# Mutating an antibody Fv against cathepsin L

The target was cathepsin L from Geodia barretti: MSGSVAVPTGDEKELQAAVASVGPVAVAVDGRNKAFRYYSSGVYDASRCSSSNIQHAMVVTGYGTFSGKDYWLVKNSWGSHWGMEGYILMSRNQYNQCGIATDASYPTL

The starting Fv, with heavy (H:) and light (L:) chains each numbered sequentially: VH: QVQLQQSGAELSKPGASVKMSCKASGYDMDLGRMHWIKQRPGQGLEWIGYINPFFDKIEYNQNFKDKATLTADKSSSTAYMELSSLTSEDSAVYYCARLKGFEHYWGQGTTLTVSS VL: DIQLTQSPSSLAVSAGDNVTMSCKSSQSVLDSDLGEMLLAWYQQKPGQSPKLLIYWADERQSGVPDRFTGSGSGTDFTLTISRVQVEDLAIYYCHQYYGGDTFGGGTKLEIK

The predicted pose of the binder on its target:
């Protein structure tokens, strides 16, 4: 399989449009913070993560708003015991937090 | 302060049903699992099941799938458990609990007495 | 179902003693992606709700005295209480949250 479309770097509006139109979008985030490793529930709002030093691959599968906080619904690869049934709600529209939109892409075929 | 406040003690007759509540404050109950646990007098802890309101997911211990019904009301931050077809074996303290990683919070328990 | 077997079922010791109790799982509770054992230890004093002591097999919850130590790997887990105090009178339960949720049968600790 060749061909992929990159979401414009850091552009969460375009990431949202991509998720809405094609479904799952591959992303990488800065997942080094202990708060990420130990994430249990709620909208993740990390005070110390990089928007450029990203190393942890995940899949954005949706988005929404909960209790006034915009989020990305992101599937992690650490099984269903981690986070919210294997998902994390990551802050959306908070200055590309943890690099959620820094290296986002989806396949074409 | 995280608090799980459970409804008061219940006295019921065999064959009846009872519905007890667990009101959450200080955290967002809608974003995680609410567990229910049974403890008969002088006995250990027995997991009943959980409800996750965000994903509309409910999981039951097989031993309780025909006994317990779990629901939640997001607007009042309250989880409910209904026990049906009560017998003396259902006499116990019932806890609601948040049991995830380091987020472990227990309600004070609801005592159910089923007397014939 | 993942079964948890606790032993002994009860212990009677003097204040100041060290105690060790065991929890064995019928299958591994290691989450290899997270790198953590999904096992917790609870203390339940008479008339009280259970209180978390240890999570991820060996991580002490905030506010728990350092005389409580969790250890183990895979299927074999241990709670150690050094210099047992009178207020440690309780039943201790292990709990696995790797596959479903199950509790061990408990170990009753009696003082004097």
């Amino acid at each position: 399989m060749s061909g992929s479309v990159a979401v414009p770097t850091g552009d969460e509006k375009e990431l949202q449009a991509a998720v809405a139109s094609v479904g799952p979008v591959a992303v990488a985030v800065d997942g080094r913070n202990k708060a990420f490793r130990y994430y249990s529930s709620g909208v993740y709002d990390a005070s110390r993560c990089s928007s450029s030093n990203i190393q942890h691959a995940m899949v954005v599968t949706g988005y929404g708003t909960f209790s006034g906080k915009d989020y990305w619904l992101v599937k992690n690869s650490w099984g269903s015991h981690w986070g919210m049934e294997g998902y994390i709600l990551m802050s959306r529209n908070q200055y590309n937090q943890c690099g959620i939109a820094t290296d986002a892409s989806y396949p074409t075929l | 302060q995280v608090q799980l406040q459970q409804s008061g003690a219940e006295l019921s007759k065999p064959g009846a049903s009872v519905k007890m509540s667990c009101k959450a404050s200080g955290y967002d109950m809608d974003l995680g699992r609410m567990h229910w646990i049974k403890q008969r007098p002088g006995q250990g802890l027995e997991w009943i099941g959980y409800i996750n309101p965000f994903f509309d997911k409910i999981e039951y211990n097989q031993n309780f799938k025909d006994k317990a019904t779990l629901t939640a009301d997001k607007s009042s931050s309250t989880a409910y458990m209904e026990l049906s077809s009560l017998t003396s074996e259902d006499s116990a303290v019932y806890y609601c609990a948040r049991l995830k990683g380091f987020e472990h919070y227990w309600g004070q328990g609801t005592t159910l007495t089923v007397s014939s | 179902d993942i079964q948890l077997t606790q032993s002994p079922s009860s212990l009677a010791v003097s204040a100041g003693d060290n105690v060790t109790m065991s929890c064995k799982s019928s299958q591994s509770v290691l989450d290899s992606d997270l790198g953590e054992m999904l096992l917790a230890w609870y203390q339940q004093k008479p008339g009280q709700s259970p209180k978390l002591l240890i999570y991820w097999a060996d991580e002490r919850q905030s506010g728990v005295p350092d005389r409580f130590t969790g250890s183990g790997s895979g299927t074999d887990f241990t709670l150690t209480i050094s210099r047992v105090q009178v207020e440690d009178l309780a039943i201790y339960y292990c709990h696995q949250y790797y596959g479903g949720d199950t509790f061990g049968g408990g170990t009753k600790l009696e003082i004097k």

All structures and binding outcomes here were computed predictions, not experimental measurements.

## 1. Candidate L:L34I

L:L34I changed a CDR-L1 leucine that lay against the target's Arg37, Trp78 and Trp82 (target residues carry no prefix) and made a backbone hydrogen bond to Arg37. Predicted binding was on par with that of the starting Fv, which remained the working design. Isoleucine kept everything but the Trp82 contact, which apparently mattered little.

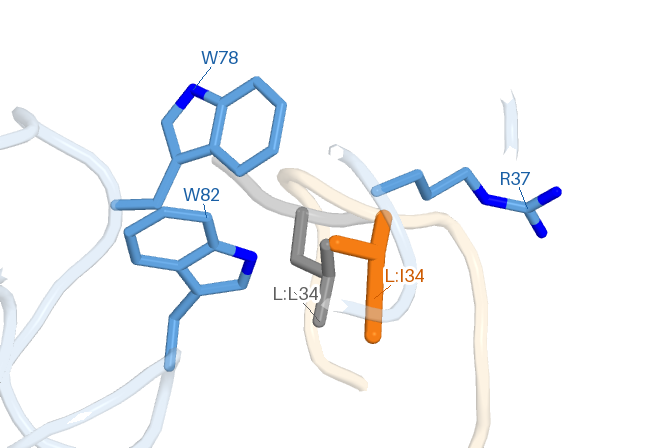
L:L34I beside Arg37, Trp78 and Trp82, with the old side chain gray, the new one orange and target residues blue. Throughout, dashed lines are the polar contacts of just the one model drawn; the text follows the consensus of the predictions, so the two can differ.

## 2. Candidate H:K100F + L:L38T

Before H:K100F + L:L38T, H:Lys100 in CDR-H3 touched Ser40 and Gly83 and hydrogen-bonded to the backbone of His81 and Gly83, while L:Leu38 rested against His81. The predicted effect on affinity was severely detrimental, and the pair was dropped. The complex could not be modelled reliably. Phenylalanine cannot donate lysine's hydrogen bonds, a plausible cause, though the smaller threonine may have contributed.

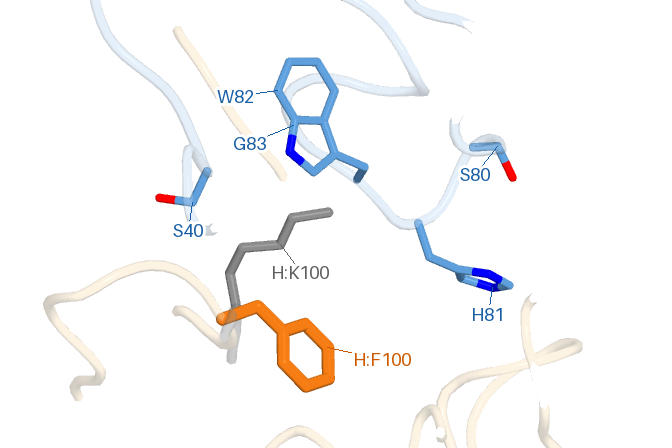
H:K100F with Ser40, His81 and Gly83.

## 3. Candidate H:F102L + L:G35A

H:F102L + L:G35A replaced a CDR-H3 phenylalanine lying against Tyr38 and a CDR-L1 glycine that grazed Arg37. This form was predicted to perform worse than the working design and was discarded. Leucine made no lasting target contact, and alanine still only grazed Arg37. Lost aromatic packing seemed the likelier cause, although neither mutation was tested alone.

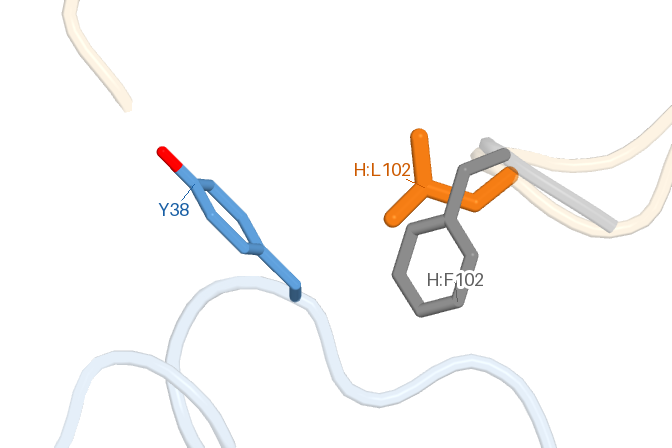
H:F102L beside Tyr38.

## 4. Candidate L:D33H

L:D33H replaced a CDR-L1 aspartate that sat against Trp78. In silico, it raised affinity, and this candidate became the working design. Histidine stayed against Trp78, hydrogen-bonded to it and added a backbone hydrogen bond to Arg37. Nearby, L:Leu34 exchanged Trp78 and Trp82 for Tyr38; further off, H:Phe55 gained Leu73 and H:Arg98 lost its bond to Ser40. An imidazole probably suited the tryptophan ring better than a carboxylate, which is costly to strip of water.

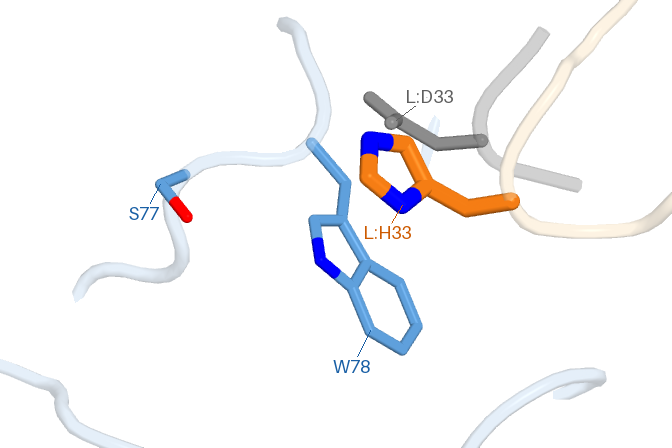
L:D33H near Ser77 and Trp78, with the old binder superposed on the new pose.

## 5. Candidate L:E36S

L:E36S shortened a CDR-L1 glutamate that had originally paired with Arg37 but now hydrogen-bonded to Tyr38. Computed binding matched that of the working design, so glutamate stayed. Serine had no persistent contact with the target, suggesting that the bond to Tyr38 was worth little.

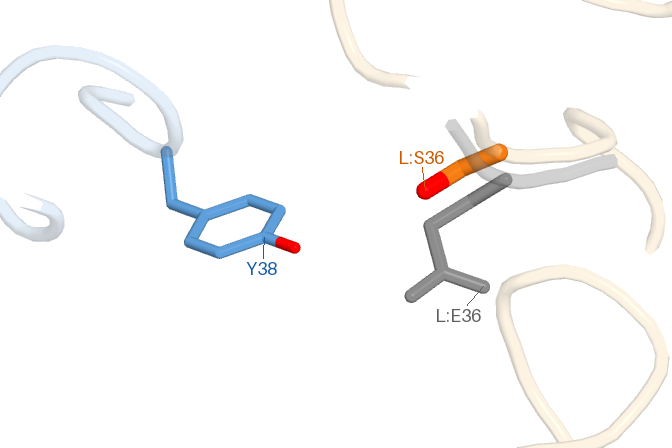
L:E36S next to Tyr38.

## 6. Candidate L:L34I + L:Y97N

Ahead of L:L34I + L:Y97N, L:Leu34 touched Tyr38 and made its backbone bond to Arg37, while L:Tyr97 in CDR-L3 only brushed His81. The modelled effect on affinity was beneficial, and both mutations were carried forward.

Isoleucine kept those contacts and also nestled against Arg37, although L:His33 lost its backbone bond there. Asparagine remained marginal to His81. The branched isoleucine may have fitted this helix better, but it had been neutral before L:His33 arrived, so an indirect effect of L:Asn97 was also possible.

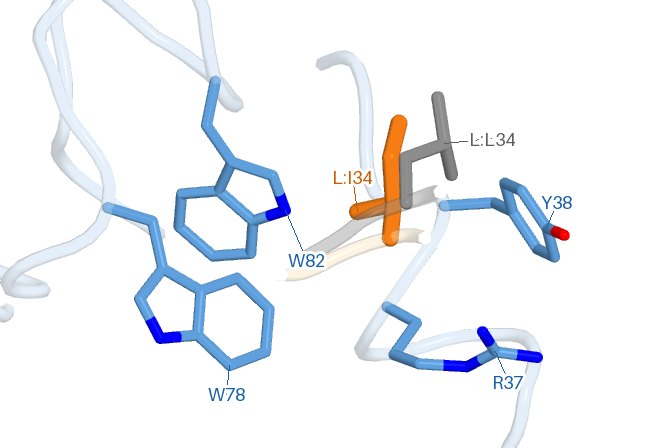
L:L34I among Arg37, Tyr38, Trp78 and Trp82.

## 7. Candidate H:Y50K

H:Y50K removed a CDR-H2 tyrosine that hydrogen-bonded to Glu85. The lysine form performed worse in the prediction and was set aside. It formed no salt bridge, nor any other stable target contact. With H:Arg33 and H:Lys57 already at Glu85, another positive charge probably had little to gain.

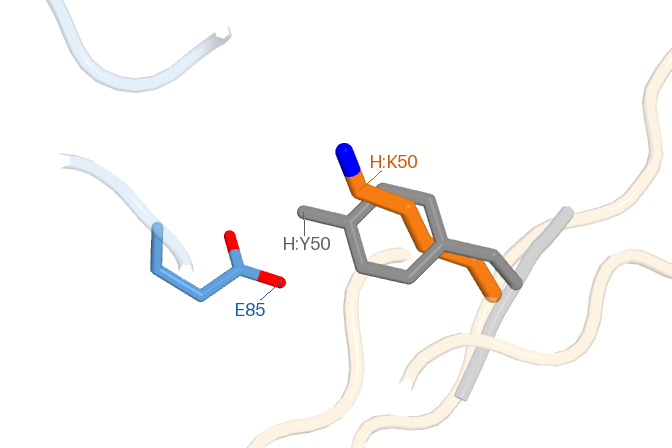
H:Y50K near Glu85.

## 8. Candidate L:D31N

L:D31N neutralized a CDR-L1 aspartate that touched and hydrogen-bonded to His81. In silico, affinity was unaltered, and the working design stood. Asparagine preserved both interactions, so the negative charge appeared dispensable.

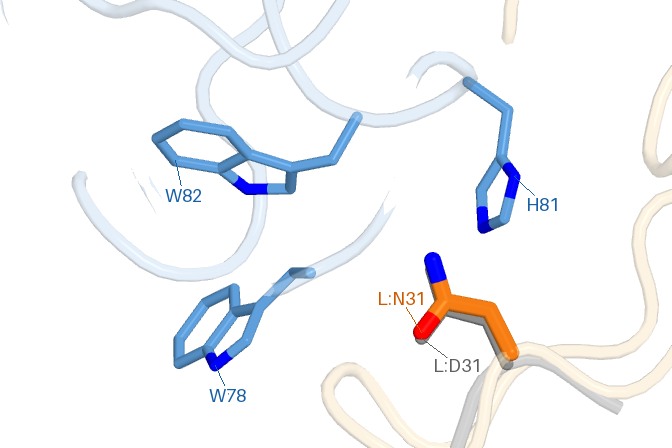
L:D31N with Trp78, His81 and Trp82.

## 9. Candidate L:D31Y

L:D31Y put an aromatic ring in place of the same aspartate at His81. Predicted binding was again level with the working design, which kept aspartate. Tyrosine lay against His81 and Trp82 and bonded to the Trp78 backbone instead of His81. L:His33 gained a hydrogen bond to Trp78, while L:Glu36 lost its packing against Tyr38. Gains and losses presumably cancelled.

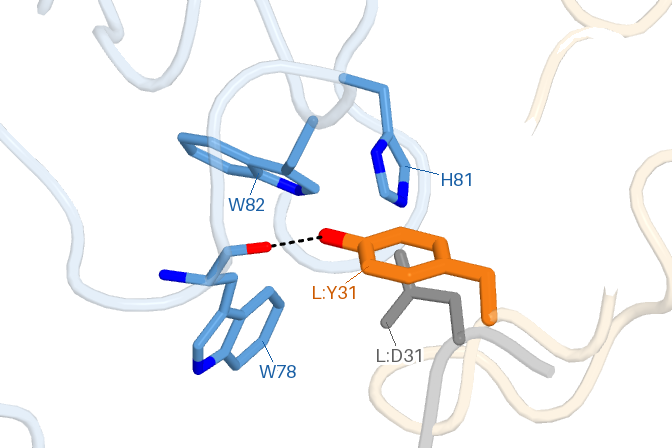
L:D31Y with Trp78, His81 and Trp82.

## 10. Candidate H:F55Y + H:K100I

H:F55Y + H:K100I altered the CDR-H2 phenylalanine covering Leu73, Met84, Glu85 and Tyr87, and the lysine that touched Ser40 and bonded to the His81 and Gly83 backbone. The expected effect on affinity was strongly detrimental, and neither was kept. No trustworthy binding geometry emerged. This second large loss without H:Lys100 pointed to its ammonium group, but the added hydroxyl at H:Tyr55 could also have been at fault.

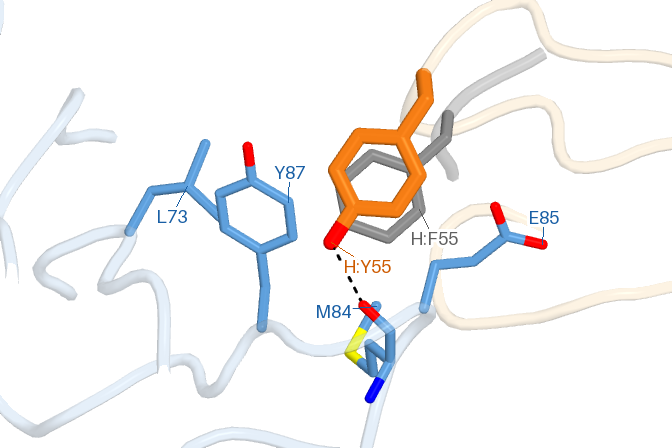
H:F55Y with Leu73, Met84, Glu85 and Tyr87.

## 11. Candidate H:D30E

H:D30E lengthened a CDR-H1 aspartate resting against Phe66, on a target strand. The glutamate form was predicted to perform better and became the working design. It still touched Phe66; elsewhere, H:Arg98 regained its bond to Ser40, H:Lys100 regained packing against Gly83, and H:Leu31 left Gly42. The extra methylene may have eased the fit against the ring and let CDR-H3 settle.

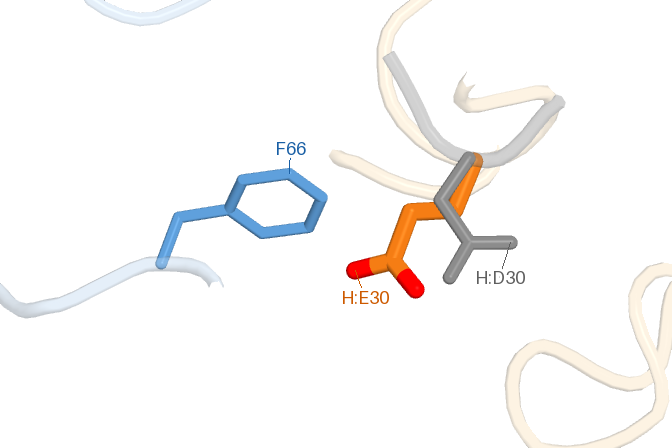
H:D30E beside Phe66.

## 12. Candidate H:Y50R

H:Y50R replaced the CDR-H2 tyrosine, which by now only skimmed Glu85. In silico, affinity fell sharply, and tyrosine was retained. Arginine scarcely reached Glu85 either. H:Asn52 lost its packing there, although H:Leu31 recovered Gly42 and H:Arg33 bonded to the Ser80 backbone. These shifts hardly explained so large a loss; as with lysine, crowding of positive charges was a reasonable guess.

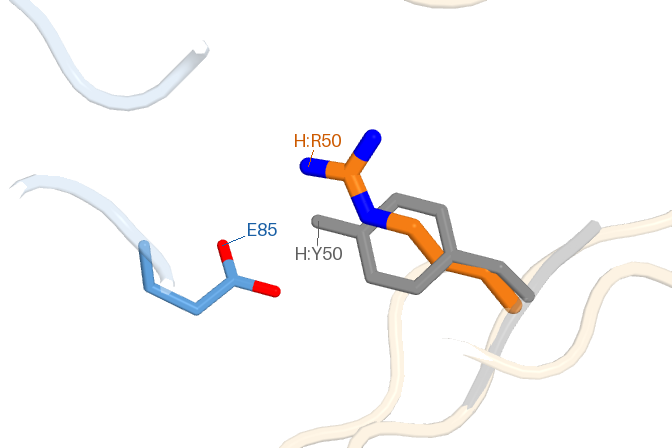
H:Y50R near Glu85.

## 13. Candidate H:M29F

H:M29F changed a CDR-H1 methionine with no consistent target contact. Modelled binding was comparable to that of the working design, so methionine stayed. Phenylalanine did not engage the target either. Indirect changes seemed to balance: H:Arg33 bonded to the Ser80 backbone and H:Tyr50 to Glu85, while H:Arg98 lost its Ser40 bond and H:Lys100 its Gly83 packing.

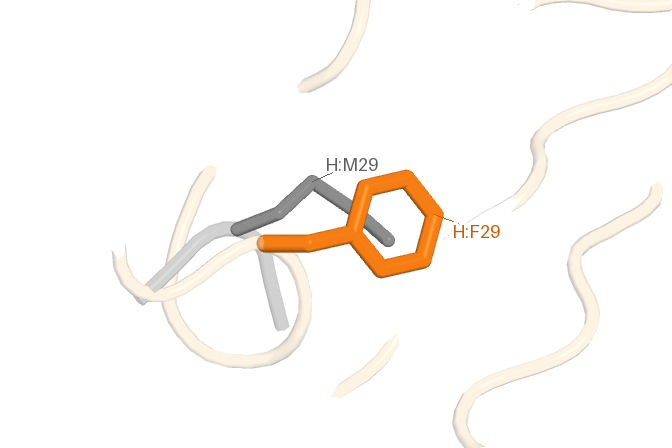
H:M29F, with no target residue near enough to be drawn.

## 14. Candidate H:E30L

H:E30L swapped the glutamate against Phe66 for a hydrophobic side chain. The computed effect on affinity was detrimental, and glutamate was kept. Leucine still touched Phe66, but H:Arg98 lost its Ser40 bond and H:Lys100 its Gly83 packing, this time without compensation. The position seemed to prefer length combined with a polar tip.

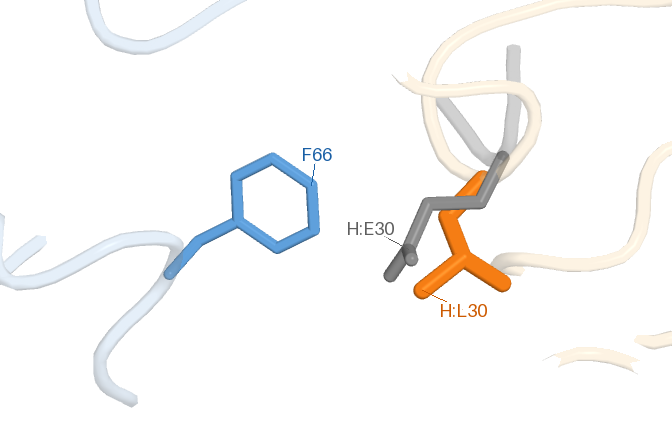
H:E30L beside Phe66.

## 15. Candidate H:N52K + L:W56L

H:N52K + L:W56L replaced a CDR-H2 asparagine that touched and hydrogen-bonded to Glu85, and a CDR-L2 tryptophan lying against Tyr38. This form was predicted to perform far worse and was dropped. H:Lys52 made a salt bridge to Glu85, but H:Lys57 lost its own. L:Leu56 hardly reached Tyr38, and H:Arg98 let go of Ser40. Probably one bridge merely displaced another while aromatic packing was lost, though the two effects could not be separated.

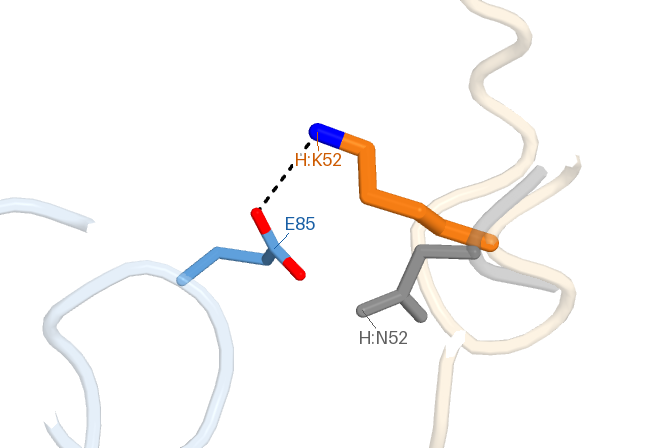
H:N52K next to Glu85.

## 16. Candidate H:E30D + H:R98H

H:E30D + H:R98H reverted the glutamate at Phe66 and replaced the CDR-H3 arginine bonded to Ser40. In silico, the pair lowered affinity greatly, leaving the working design unchanged. Aspartate still met Phe66, but histidine had no stable contact; H:Glu103 also lost its Ser40 bond, and H:Lys57 its packing against Glu85. The reversion undid an earlier gain, and releasing Ser40 likely deepened the loss.

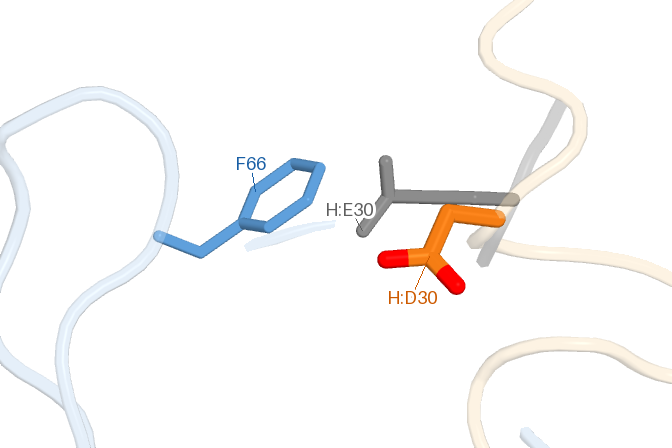
H:E30D beside Phe66.

## 17. Candidate H:F55I + H:E103Y

H:F55I + H:E103Y removed the ring covering Leu73, Met84, Glu85 and Tyr87, along with a CDR-H3 glutamate hydrogen-bonded to Ser40. Predicted binding was far worse than that of the working design, and neither mutation was adopted. The pose was too uncertain to read contacts from. Isoleucine may have underfilled the hydrophobic patch, tyrosine may have been too bulky at Ser40, or both.

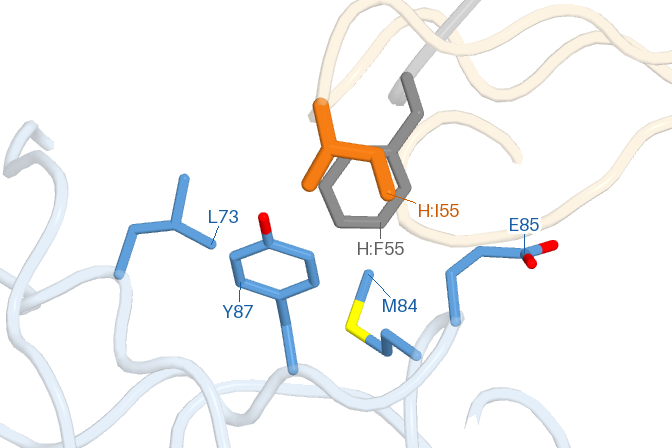
H:F55I with Leu73, Met84, Glu85 and Tyr87.

## The final design and what the predictions favored

The best design was candidate 11, carrying H:D30E + L:D33H + L:L34I + L:Y97N. It had a confidently modelled interface and was predicted to bind far better than the starting Fv.

Its sequence: VH: QVQLQQSGAELSKPGASVKMSCKASGYDMELGRMHWIKQRPGQGLEWIGYINPFFDKIEYNQNFKDKATLTADKSSSTAYMELSSLTSEDSAVYYCARLKGFEHYWGQGTTLTVSS VL: DIQLTQSPSSLAVSAGDNVTMSCKSSQSVLDSHIGEMLLAWYQQKPGQSPKLLIYWADERQSGVPDRFTGSGSGTDFTLTISRVQVEDLAIYYCHQNYGGDTFGGGTKLEIK

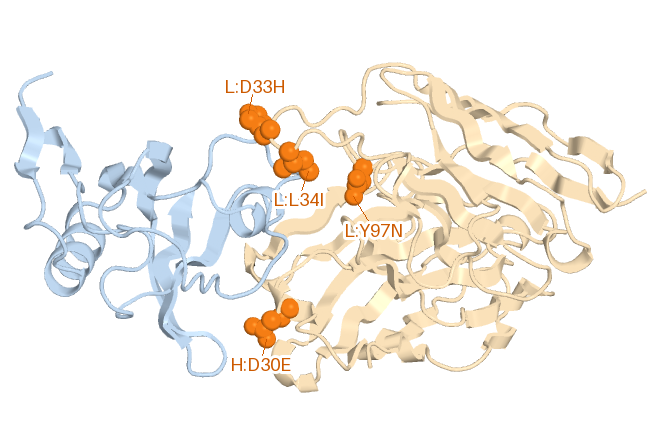
The final complex, with the target pale blue, the binder pale orange and side chains that differ from the start as orange spheres.

The predictions favored a heavy chain that covered the hydrophobic surface around Met84 with H:Leu31 and the rings of H:Phe54 and H:Phe55, and surrounded Glu85 with H:Arg33, H:Asn52 and H:Lys57. In CDR-H3 they favored long polar side chains: H:Lys100 for the His81 and Gly83 backbone, and H:Arg98 and H:Glu103 for Ser40. These assignments rested on contacts and paired mutations. Single mutations showed more directly that glutamate was preferred to aspartate or leucine at H:30, beside Phe66, and histidine to aspartate at L:33, against Trp78.

Elsewhere in the light chain, the favored design placed the branched L:Ile34, which arrived together with L:Asn97, against Arg37 and Tyr38, and kept the aromatic L:Trp56 at Tyr38. Positions L:31 and L:36 tolerated the changes tried. The predictions argued against adding positive charge around Glu85, especially at H:50, and, less directly, against trading interface aromatics for smaller aliphatic residues or giving up the hydrogen bonds of CDR-H3.